Student: The target is the DUF4314 domain-containing protein from Eubacteriales: MIKAEKLQTLQIQYPFGSRIELLQMDDPTSPLVGTKGTIIGVDDIGDILVDWDNGSFLNVVLEVDRIRKNSE

The starting antibody Fv is: VH: QVQLQESGPGLVKPSETLSLTCAVSGHSISSGYSWGWIRQPPGRGLEWIGSIYASGVTVTNPSLKSRATISVDTSKNQFSLKLNSVTAADTAVYYCARLEGGLGDFDYWGQGTLVTVSS VL: DIQLTQSPSFLSASVGDRVTIICRASQGVDDQLAWYQQKPGKAPKLLIYAASNLQSGVPSRFSGSGSGTEFTLTISSLQPEDFATYYCQQGYKLLATFGQGTKVEIK

In silico complex, binder last:
């Protein structure tokens, strides 16, 4: 479990409903780089919960994965 | 296309409040992005004033302590800066900018507006 | 407070030169470091975000590298339109700090 202050910071940085684009994920089941998705939350270990447009729900692990907000 | 435009008085007297508004067009201010104010004294470097996140949380440069207030008006698609108790040191070009709140960079900037603090 | 120090503060170079600008942070900022170009009378323009990612529409001669406390902006072949001041900026944990700037002049 991450500390409450860090969780609150992540929730400010990655708010529910944000449109994002995948920049990097080294998982064989990951969406392709460039896939868009919608943030649906931040869990208690600091992972970003995403509803990807391709149908995946694979979480973003910020230590190793990268996303960026997308207004499209 | 996203565009930001600063507006407000160009001249403010010492001890008074500097008030600026940033109009955002081509993009909804409530679309999950965050918004910031940055200033630049003539011939000098950039100084971040503060930001307002999509959640409504504001974060301000500690050097400006409690003098700066940032707010959002979603119905007008605008956000604003008030800086209290100004001195000549607050003379600068003031920019508004869009903040990517996760990565912390400013990807779209207004053209800037000069505010002079003078008697 | 996280302080950013740029090196050099001024440089003079010829068209075609490789130009390197260094940004050092007083504390680790992970990869949350951006680079901006500013021309006289204009707003800054984002070049690089997250240390090494090229912003859309920025020429590929610009690149960024580094993590933690030391970051580099490189222009692989300086062009006449690259005469500008360059700033680094950290965005770690909801705060923002800019470096003092590096003015690049064409010989």
């Amino acid at each position: 479990m991450i500390k409450a202050e860090k969780l609150q910071t992540l929730q400010i940085q990655y708010p529910f409903g944000s449109r994002i684009e995948l920049l990097q994920m080294d998982d064989p089941t990951s969406p392709l780089v460039g896939t868009k998705g919608t943030i649906i939350g931040v869990d208690d270990i600091g992972d970003i919960l995403v509803d990807w447009d391709n149908g995946s729900f694979l979480n973003v692990v910020l230590e190793v994965d990268r996303i960026r907000k997308n207004s499209e | 296309q996203v565009q930001l435009q600063e507006s407000g008085p160009g001249l403010v007297k010492p001890s008074e409040t500097l008030s600026l508004t940033c109009a955002v067009s081509g993009h909804s201010i409530s679309s999950g992005y965050s918004w910031g104010w940055i200033r630049q004294p003539p011939g000098r470097g950039l100084e971040w004033i503060g930001s307002i996140y999509a959640s409504g949380v504001t974060v301000t440069n500690p050097s400006l302590k409690s003098r700066a207030t940032i707010s959002v008006d979603t119905s007008k698609n605008q956000f604003s800066l008030k800086l209290n108790s100004v001195t000549a040191a607050d003379t600068a070009v003031y920019y508004c900018a869009r903040l990517e709140g996760g990565l912390g960079d400013f990807d779209y900037w207004g053209q800037g507006t000069l505010v002079t603090v003078s008697s | 407070d996280i302080q950013l120090t740029q090196s050099p503060s001024f440089l003079s170079a010829s068209v075609g030169d490789r130009v390197t600008i260094i940004c050092r942070a007083s504390q680790g900022v992970d990869d949350q470091l951006a680079w901006y170009q500013q021309k006289p009378g204009k707003a800054p323009k984002l070049l690089i975000y997250a240390a090494s990612n090229l912003q859309s529409g920025v020429p590929s001669r610009f690149s960024g590298s580094g993590s933690g406390t030391e970051f580099t902006l490189t222009i692989s072949s300086l062009q006449p339109e690259d005469f500008a001041t360059y700033y680094c900026q950290q965005g770690y944990k909801l705060l923002a700090t800019f470096g003092q700037g590096t003015k690049v002049e064409i010989k």

Every structure and verdict on binding here comes from computation rather than measurement.

The first variant combines H:Y53F and L:D31L, with heavy (H:) and light (L:) chains each numbered sequentially. What happens?

Tutor: H:Tyr53 in CDR-H2 rests against the target's Ile12, and L:Asp31 in CDR-L1 forms a salt bridge with its Arg66; unprefixed residues always belong to the target. Predicted binding is stronger, so this variant becomes the parent sequence. H:Phe53 keeps the Ile12 contact, L:Leu31 only grazes Arg66, and the H:Gly32 backbone gains a hydrogen bond to Lys69. The hydroxyl and the salt bridge seem dispensable, though neither mutation can be credited alone.

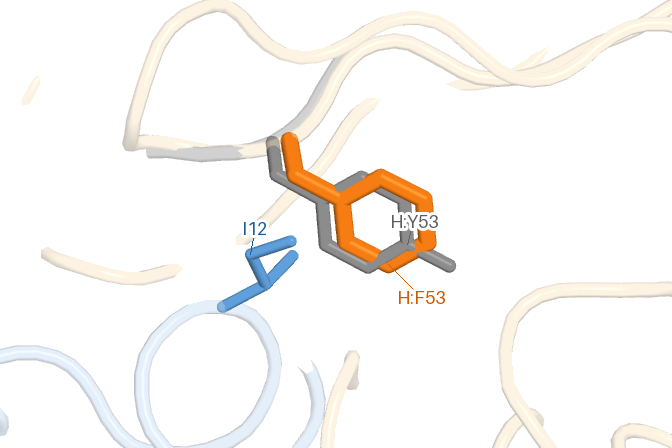
H:Y53F beside Ile12, with the old side chain gray, the new one orange and the target blue. Dashes in these pictures mark polar contacts in a single prediction; the text goes by what most predictions agree on, which may be fewer bonds.

Student: What about H:D105E with L:Y49N?

Tutor: H:Asp105 in CDR-H3 makes a salt bridge with Arg68, while framework residue L:Tyr49 lies against Leu23 and Arg68. The predicted loss is large, and the parent sequence stays. The antibody cannot be placed reliably. A longer acid may fit Arg68 poorly, and asparagine lacks the ring that supports it.

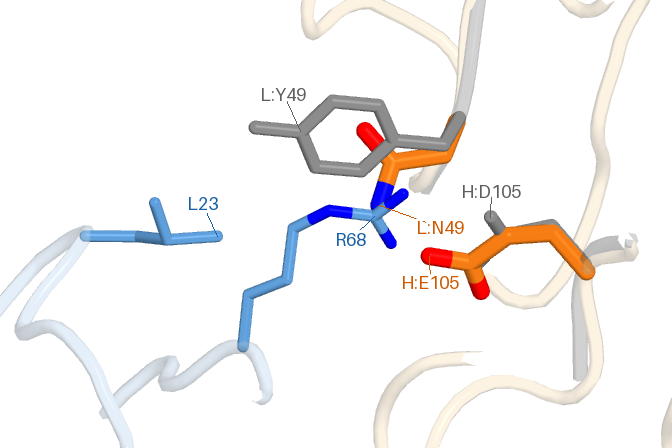
L:Y49N and H:D105E near Leu23 and Arg68, overlaid on the parent pose.

Student: And H:D107G with L:A96V?

Tutor: H:Asp107 in CDR-H3 also pairs with Arg68, whereas L:Ala96 in CDR-L3 has no consistent target contact. Predicted binding is much weaker, with no trustworthy pose. Removing a negative charge beside Arg68 is a plausible cause, though the bulkier valine could disturb the antibody itself.

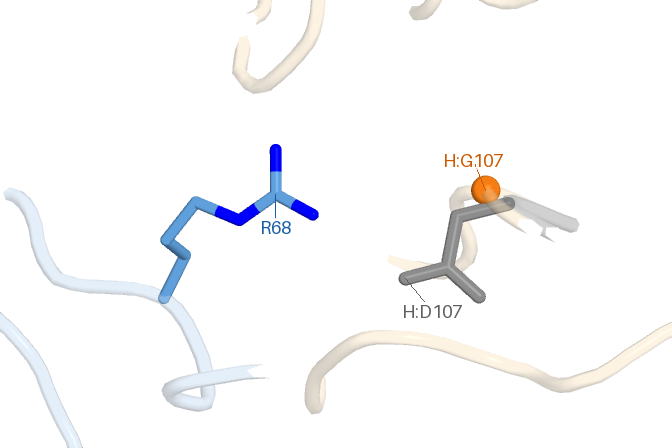
H:D107G beside Arg68.

Student: How do H:G32Q and H:L103V fare?

Tutor: H:Gly32 in CDR-H1 bonds to Lys69 through its backbone, and H:Leu103 in CDR-H3 leans on Arg68. The pair is predicted to be very harmful. H:Gln32 keeps that bond, touches Arg19 and Lys69, and bonds to the Arg19 backbone. H:Val103, however, leaves Arg68 and merely brushes Tyr14 and Ile67. Valine may be too short to cover the arginine side chain.

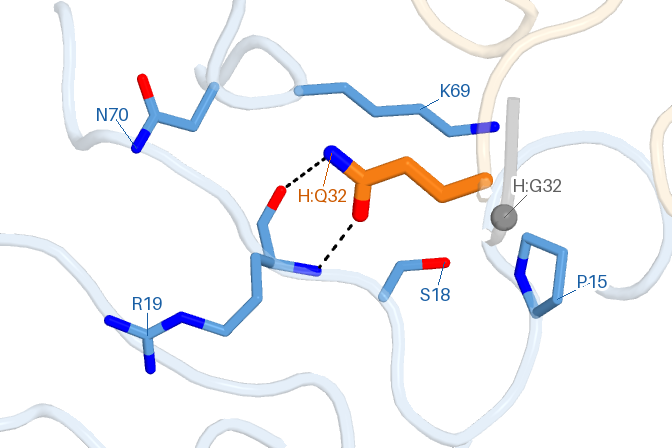
H:G32Q among Pro15, Ser18, Arg19, Lys69 and Asn70.

Student: Suppose we take H:L103F with L:L94V?

Tutor: H:Leu103 contacts Arg68, and L:Leu94 in CDR-L3 covers Thr9, Ile12 and Gln13 on a target helix. This gives a large predicted loss. H:Phe103 contacts Ile67 and Arg68, but Arg68 trades its salt bridge with H:Asp107 for one with H:Glu100. L:Val94 hardly reaches the helix, although L:Lys93 picks up Thr9 and Gln13. Either looser helix packing or the rearrangement around Arg68 could be responsible.

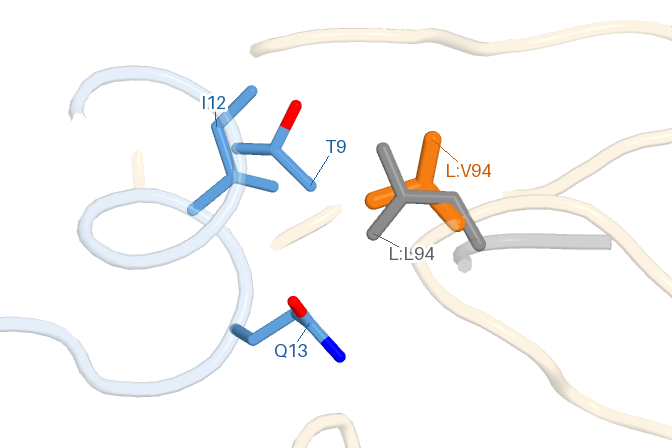
L:L94V facing Thr9, Ile12 and Gln13.

Student: What follows from H:Y33G and H:E100L?

Tutor: H:Tyr33 in CDR-H1 lies against Lys69 and hydrogen-bonds to the backbone of Lys69 and Ser71. H:Glu100 in CDR-H3 touches Arg68 and Lys69 and bonds to the latter's backbone. Predicted binding is far weaker, and the placement is uncertain. Neither replacement has a side chain that can hydrogen-bond, which probably loosens the hold on this strand.

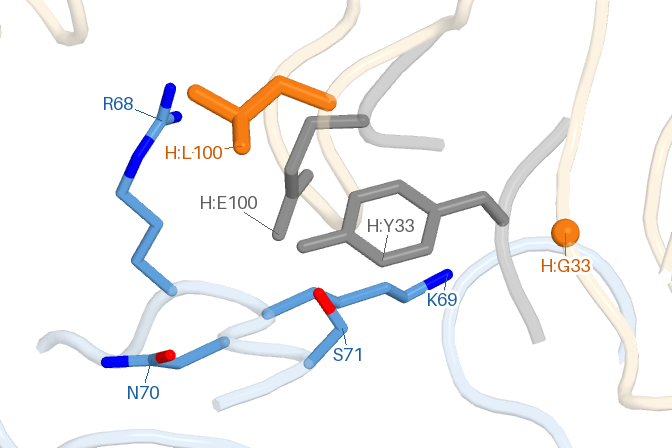
H:E100L and H:Y33G near Arg68 through Ser71, overlaid on the parent pose.

Student: What do H:F53L and L:L31G do?

Tutor: H:Phe53 sits against Ile12, and L:Leu31 just reaches Arg66. Together the mutations are predicted to be very harmful. No dependable pose emerges. Both reduce nonpolar surface, so lost packing at either site is a reasonable guess.

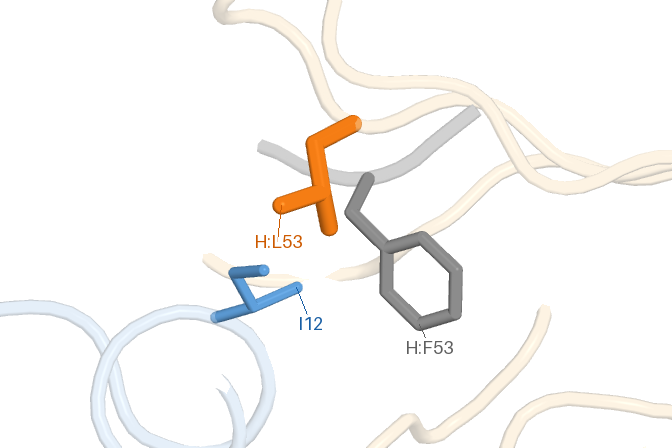
H:F53L beside Ile12, overlaid on the parent pose.

Student: How about H:Y33R with H:L103H?

Tutor: H:Tyr33 engages Lys69 and Ser71, and H:Leu103 flanks Arg68. The result is a large predicted loss, without a reliable structure. Arginine adds positive charge near an already basic strand, and polar histidine may be a poor substitute for leucine's packing.

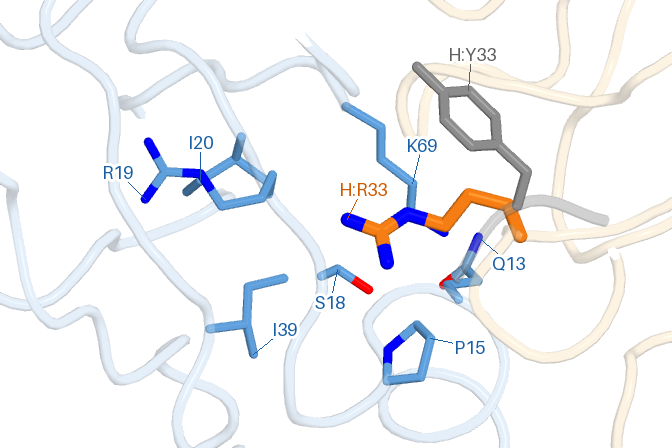
H:Y33R near Pro15, Ser18, Arg19 and Lys69, overlaid on the parent pose.

Student: And H:R98S with L:N53F?

Tutor: Both original contacts are faint: H:Arg98 in CDR-H3 with Ser71, and L:Asn53 in CDR-L2 with Leu23. Predicted binding is much weaker. L:Phe53 settles against Leu23 and Arg66, and L:Leu31 closes on Arg66, but H:Gly32 and H:Tyr33 lose their hold on Lys69. H:Arg98 may help position CDR-H1, or the new ring may draw the antibody away from Lys69.

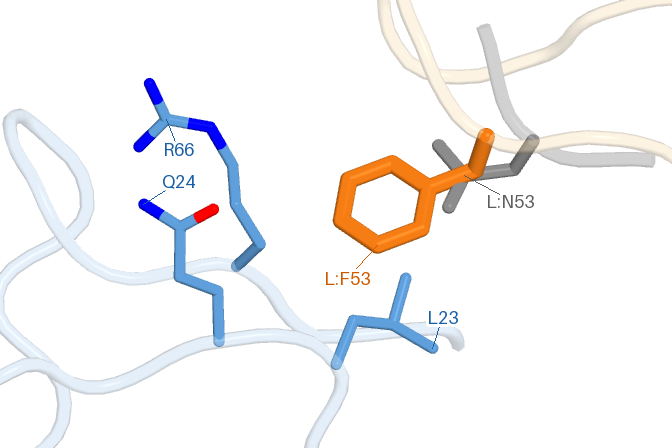
L:N53F beside Leu23, Gln24 and Arg66.

Student: What is the prediction for H:E100R with H:G102P?

Tutor: H:Glu100 contacts Arg68 and Lys69, while H:Gly102, in the same loop, skims Gln13, Tyr14 and Lys69. The predicted loss is large, and the pose is unresolved. The reversed charge probably repels the basic strand. Proline also restricts the loop and removes a backbone hydrogen-bond donor.

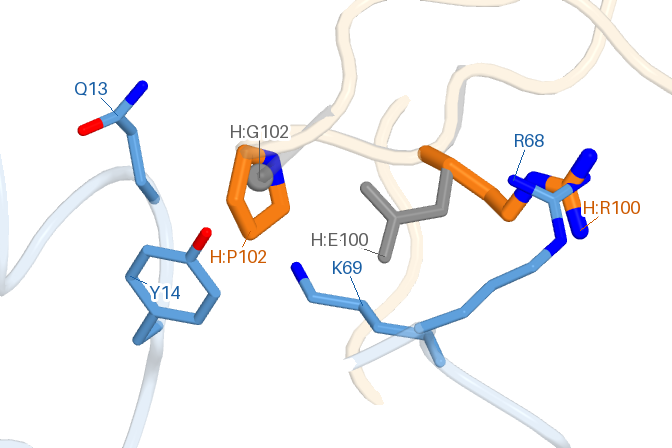
H:G102P and H:E100R near Gln13, Tyr14, Arg68 and Lys69, overlaid on the parent pose.

Student: What if H:L103V comes with H:H27L?

Tutor: H:Leu103 rests on Arg68, and H:His27 in CDR-H1 grazes Ser71. This variant is predicted to be very harmful. H:Leu27 still grazes Ser71, H:Val103 only brushes Tyr14, and a hydrogen bond from H:Tyr33 moves from the Lys69 backbone to that of Asn70. Both variants containing H:Val103 lose its packing against Arg68, which casts suspicion on valine without isolating it.

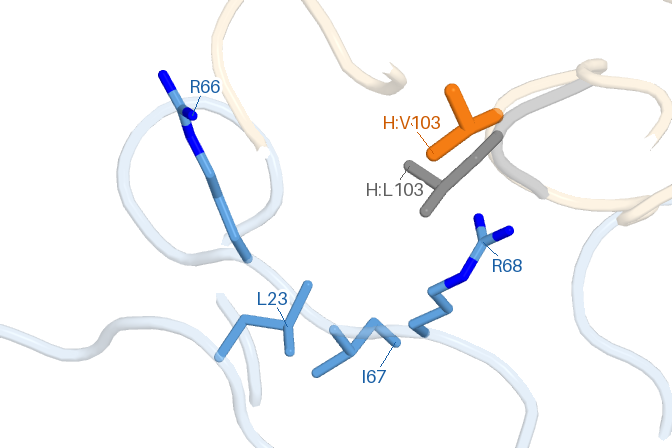
H:L103V near Leu23, Arg66, Ile67 and Arg68.

Student: How does H:S55G with L:L31I turn out?

Tutor: H:Ser55 in CDR-H2 has only slight contact with Ile12, as does L:Leu31 with Arg66. There is a predicted gain, and both mutations join the parent sequence. L:Ile31 now fits against Arg66. H:Gly55 has no lasting contact, but its neighbor H:Ala54 meets Pro15. Isoleucine's branching may suit Arg66 better, and glycine may let CDR-H2 bend toward the target; their contributions cannot be separated.

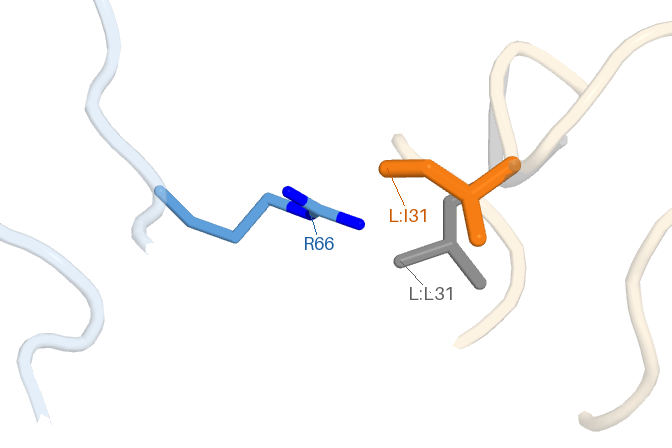
L:L31I beside Arg66.

Student: From that parent sequence, what do H:G101R and H:G102S give?

Tutor: In CDR-H3, H:Gly101 skims Gln13 and Lys69, and the H:Gly102 backbone now bonds to Tyr14. Predicted binding is far weaker, with no credible placement. The loop may need glycine's small size or flexibility, and arginine brings positive charge near Lys69.

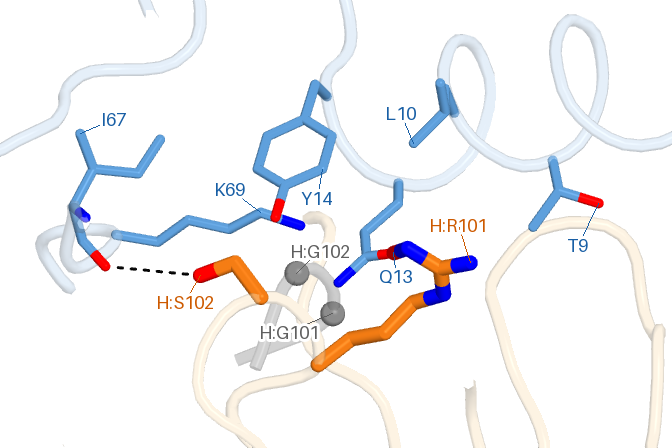
H:G102S and H:G101R near Gln13, Tyr14, Ile67 and Lys69.

Student: And H:G101N with H:G102Q?

Tutor: These replace the same glycines, next to Gln13, Tyr14 and Lys69. The pair is predicted to be very harmful. H:Asn101 makes only glancing contacts, while H:Gln102 touches Arg66 and bonds to the backbones of Leu62, Asp65 and Ile67. The antibody shifts: H:Leu103 gains Leu23, H:Ala54 exchanges Pro15 for Gln13, and H:Phe53 and H:Val57 leave Ile12. The new bonds apparently fail to repay the lost nonpolar packing.

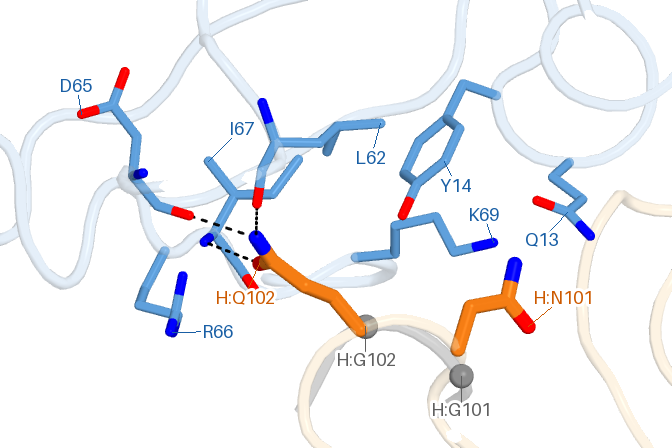
H:G102Q and H:G101N near Tyr14, Leu62, Asp65, Arg66 and Ile67, with the parent antibody overlaid on the new pose.

Student: What happens with H:E100G and H:L103S?

Tutor: Both original residues lie against Arg68, and H:Glu100 also holds Lys69. A large predicted loss follows. There is no reliable pose to inspect, but such small replacements probably leave Arg68 uncovered and give up the bond to the Lys69 backbone.

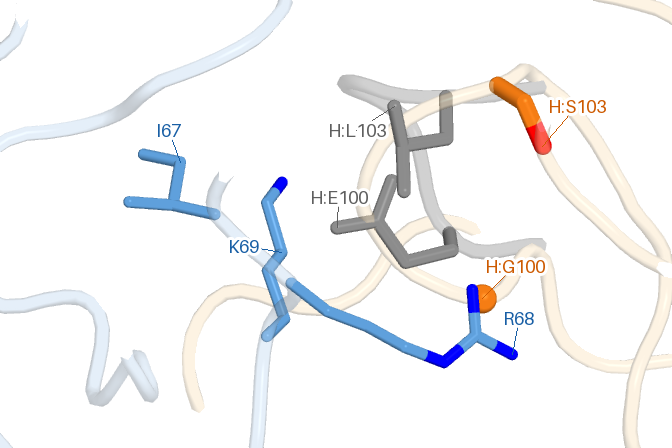
H:E100G and H:L103S near Ile67, Arg68 and Lys69, overlaid on the parent pose.

Student: What about H:G32A with H:Y33D?

Tutor: H:Gly32 and H:Tyr33 both hydrogen-bond to Lys69, and the tyrosine rests against Lys69 and Ser71. Predicted binding is weaker, though the drop is less severe. H:Ala32 only brushes Pro15, Ser18 and Lys69, and H:Asp33 makes no consistent contact. A complementary charge seems insufficient without tyrosine's reach, although alanine may also displace the loop.

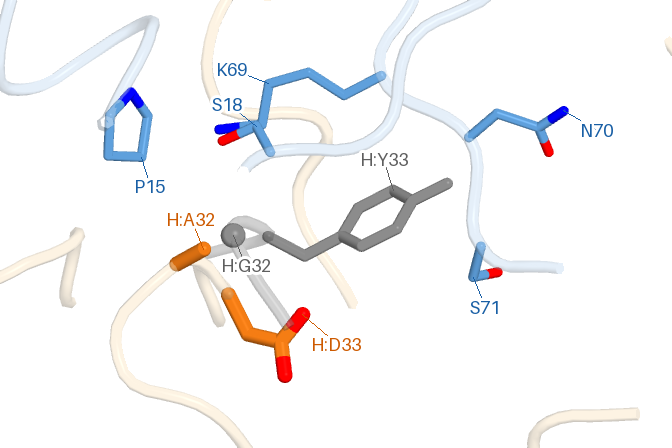
H:G32A and H:Y33D near Pro15, Ser18, Lys69 and Ser71.

Student: And H:R98Q with H:E100W?

Tutor: H:Arg98 just reaches Ser71, and H:Glu100 engages Arg68 and Lys69. The predicted loss is large, leaving the placement uncertain. Tryptophan removes the acid and may crowd the strand, while glutamine could alter the loop's support.

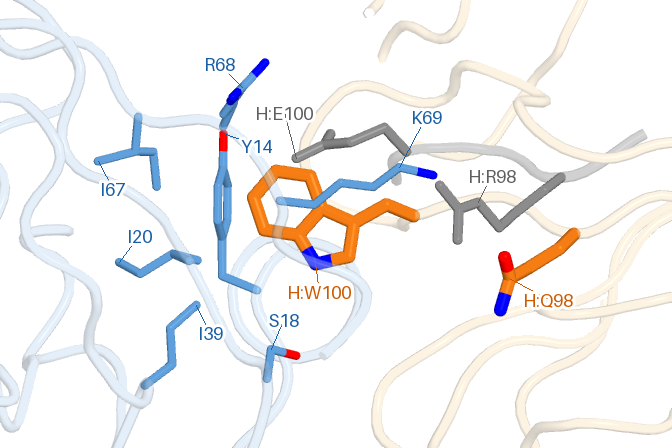
H:E100W and H:R98Q near Tyr14, Ile67, Arg68 and Lys69.

Student: Which design comes out best overall?

Tutor: The one carrying H:Y53F, H:S55G and L:D31I relative to the start. Its predicted binding is much stronger than the starting design's, and its interface is modelled with confidence: VH: QVQLQESGPGLVKPSETLSLTCAVSGHSISSGYSWGWIRQPPGRGLEWIGSIFAGGVTVTNPSLKSRATISVDTSKNQFSLKLNSVTAADTAVYYCARLEGGLGDFDYWGQGTLVTVSS VL: DIQLTQSPSFLSASVGDRVTIICRASQGVDIQLAWYQQKPGKAPKLLIYAASNLQSGVPSRFSGSGSGTEFTLTISSLQPEDFATYYCQQGYKLLATFGQGTKVEIK

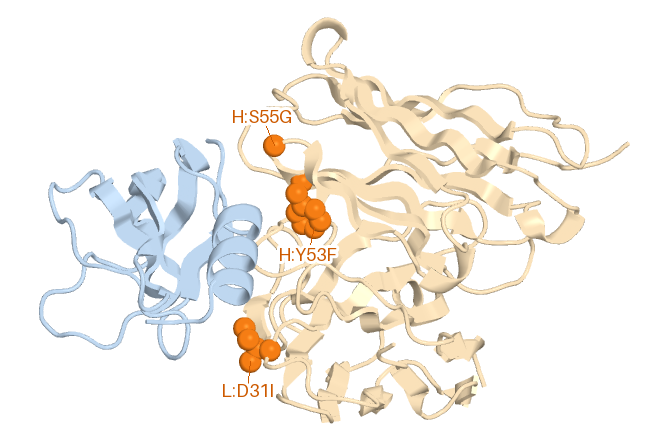
The final complex, with the target pale blue, the antibody pale orange and side chains that differ from the start as orange spheres.

Student: What does this target want from a binder?

Tutor: Because the mutations come in pairs, individual preferences are inferences. The predictions favor surrounding Arg68 with the acids H:Asp105 and H:Asp107, plus packing from H:Leu103 and the ring of L:Tyr49. At Lys69 they favor hydrogen bonds from H:Glu100, H:Tyr33 and the H:Gly32 backbone.

Around Ile12 they favor nonpolar side chains: aromatic H:Phe53, with H:Val57 and L:Leu94. Nearby, H:Ala54 meets Pro15 with glycine as its neighbor, and Arg66 accepts packing from L:Ile31 in place of a salt bridge.

They disfavor adding side chains at H:Gly101 and H:Gly102, bringing positive charge toward Arg68 and Lys69, replacing H:Leu103, and gaining new contacts at the expense of those with Ile12, Arg68 or Lys69.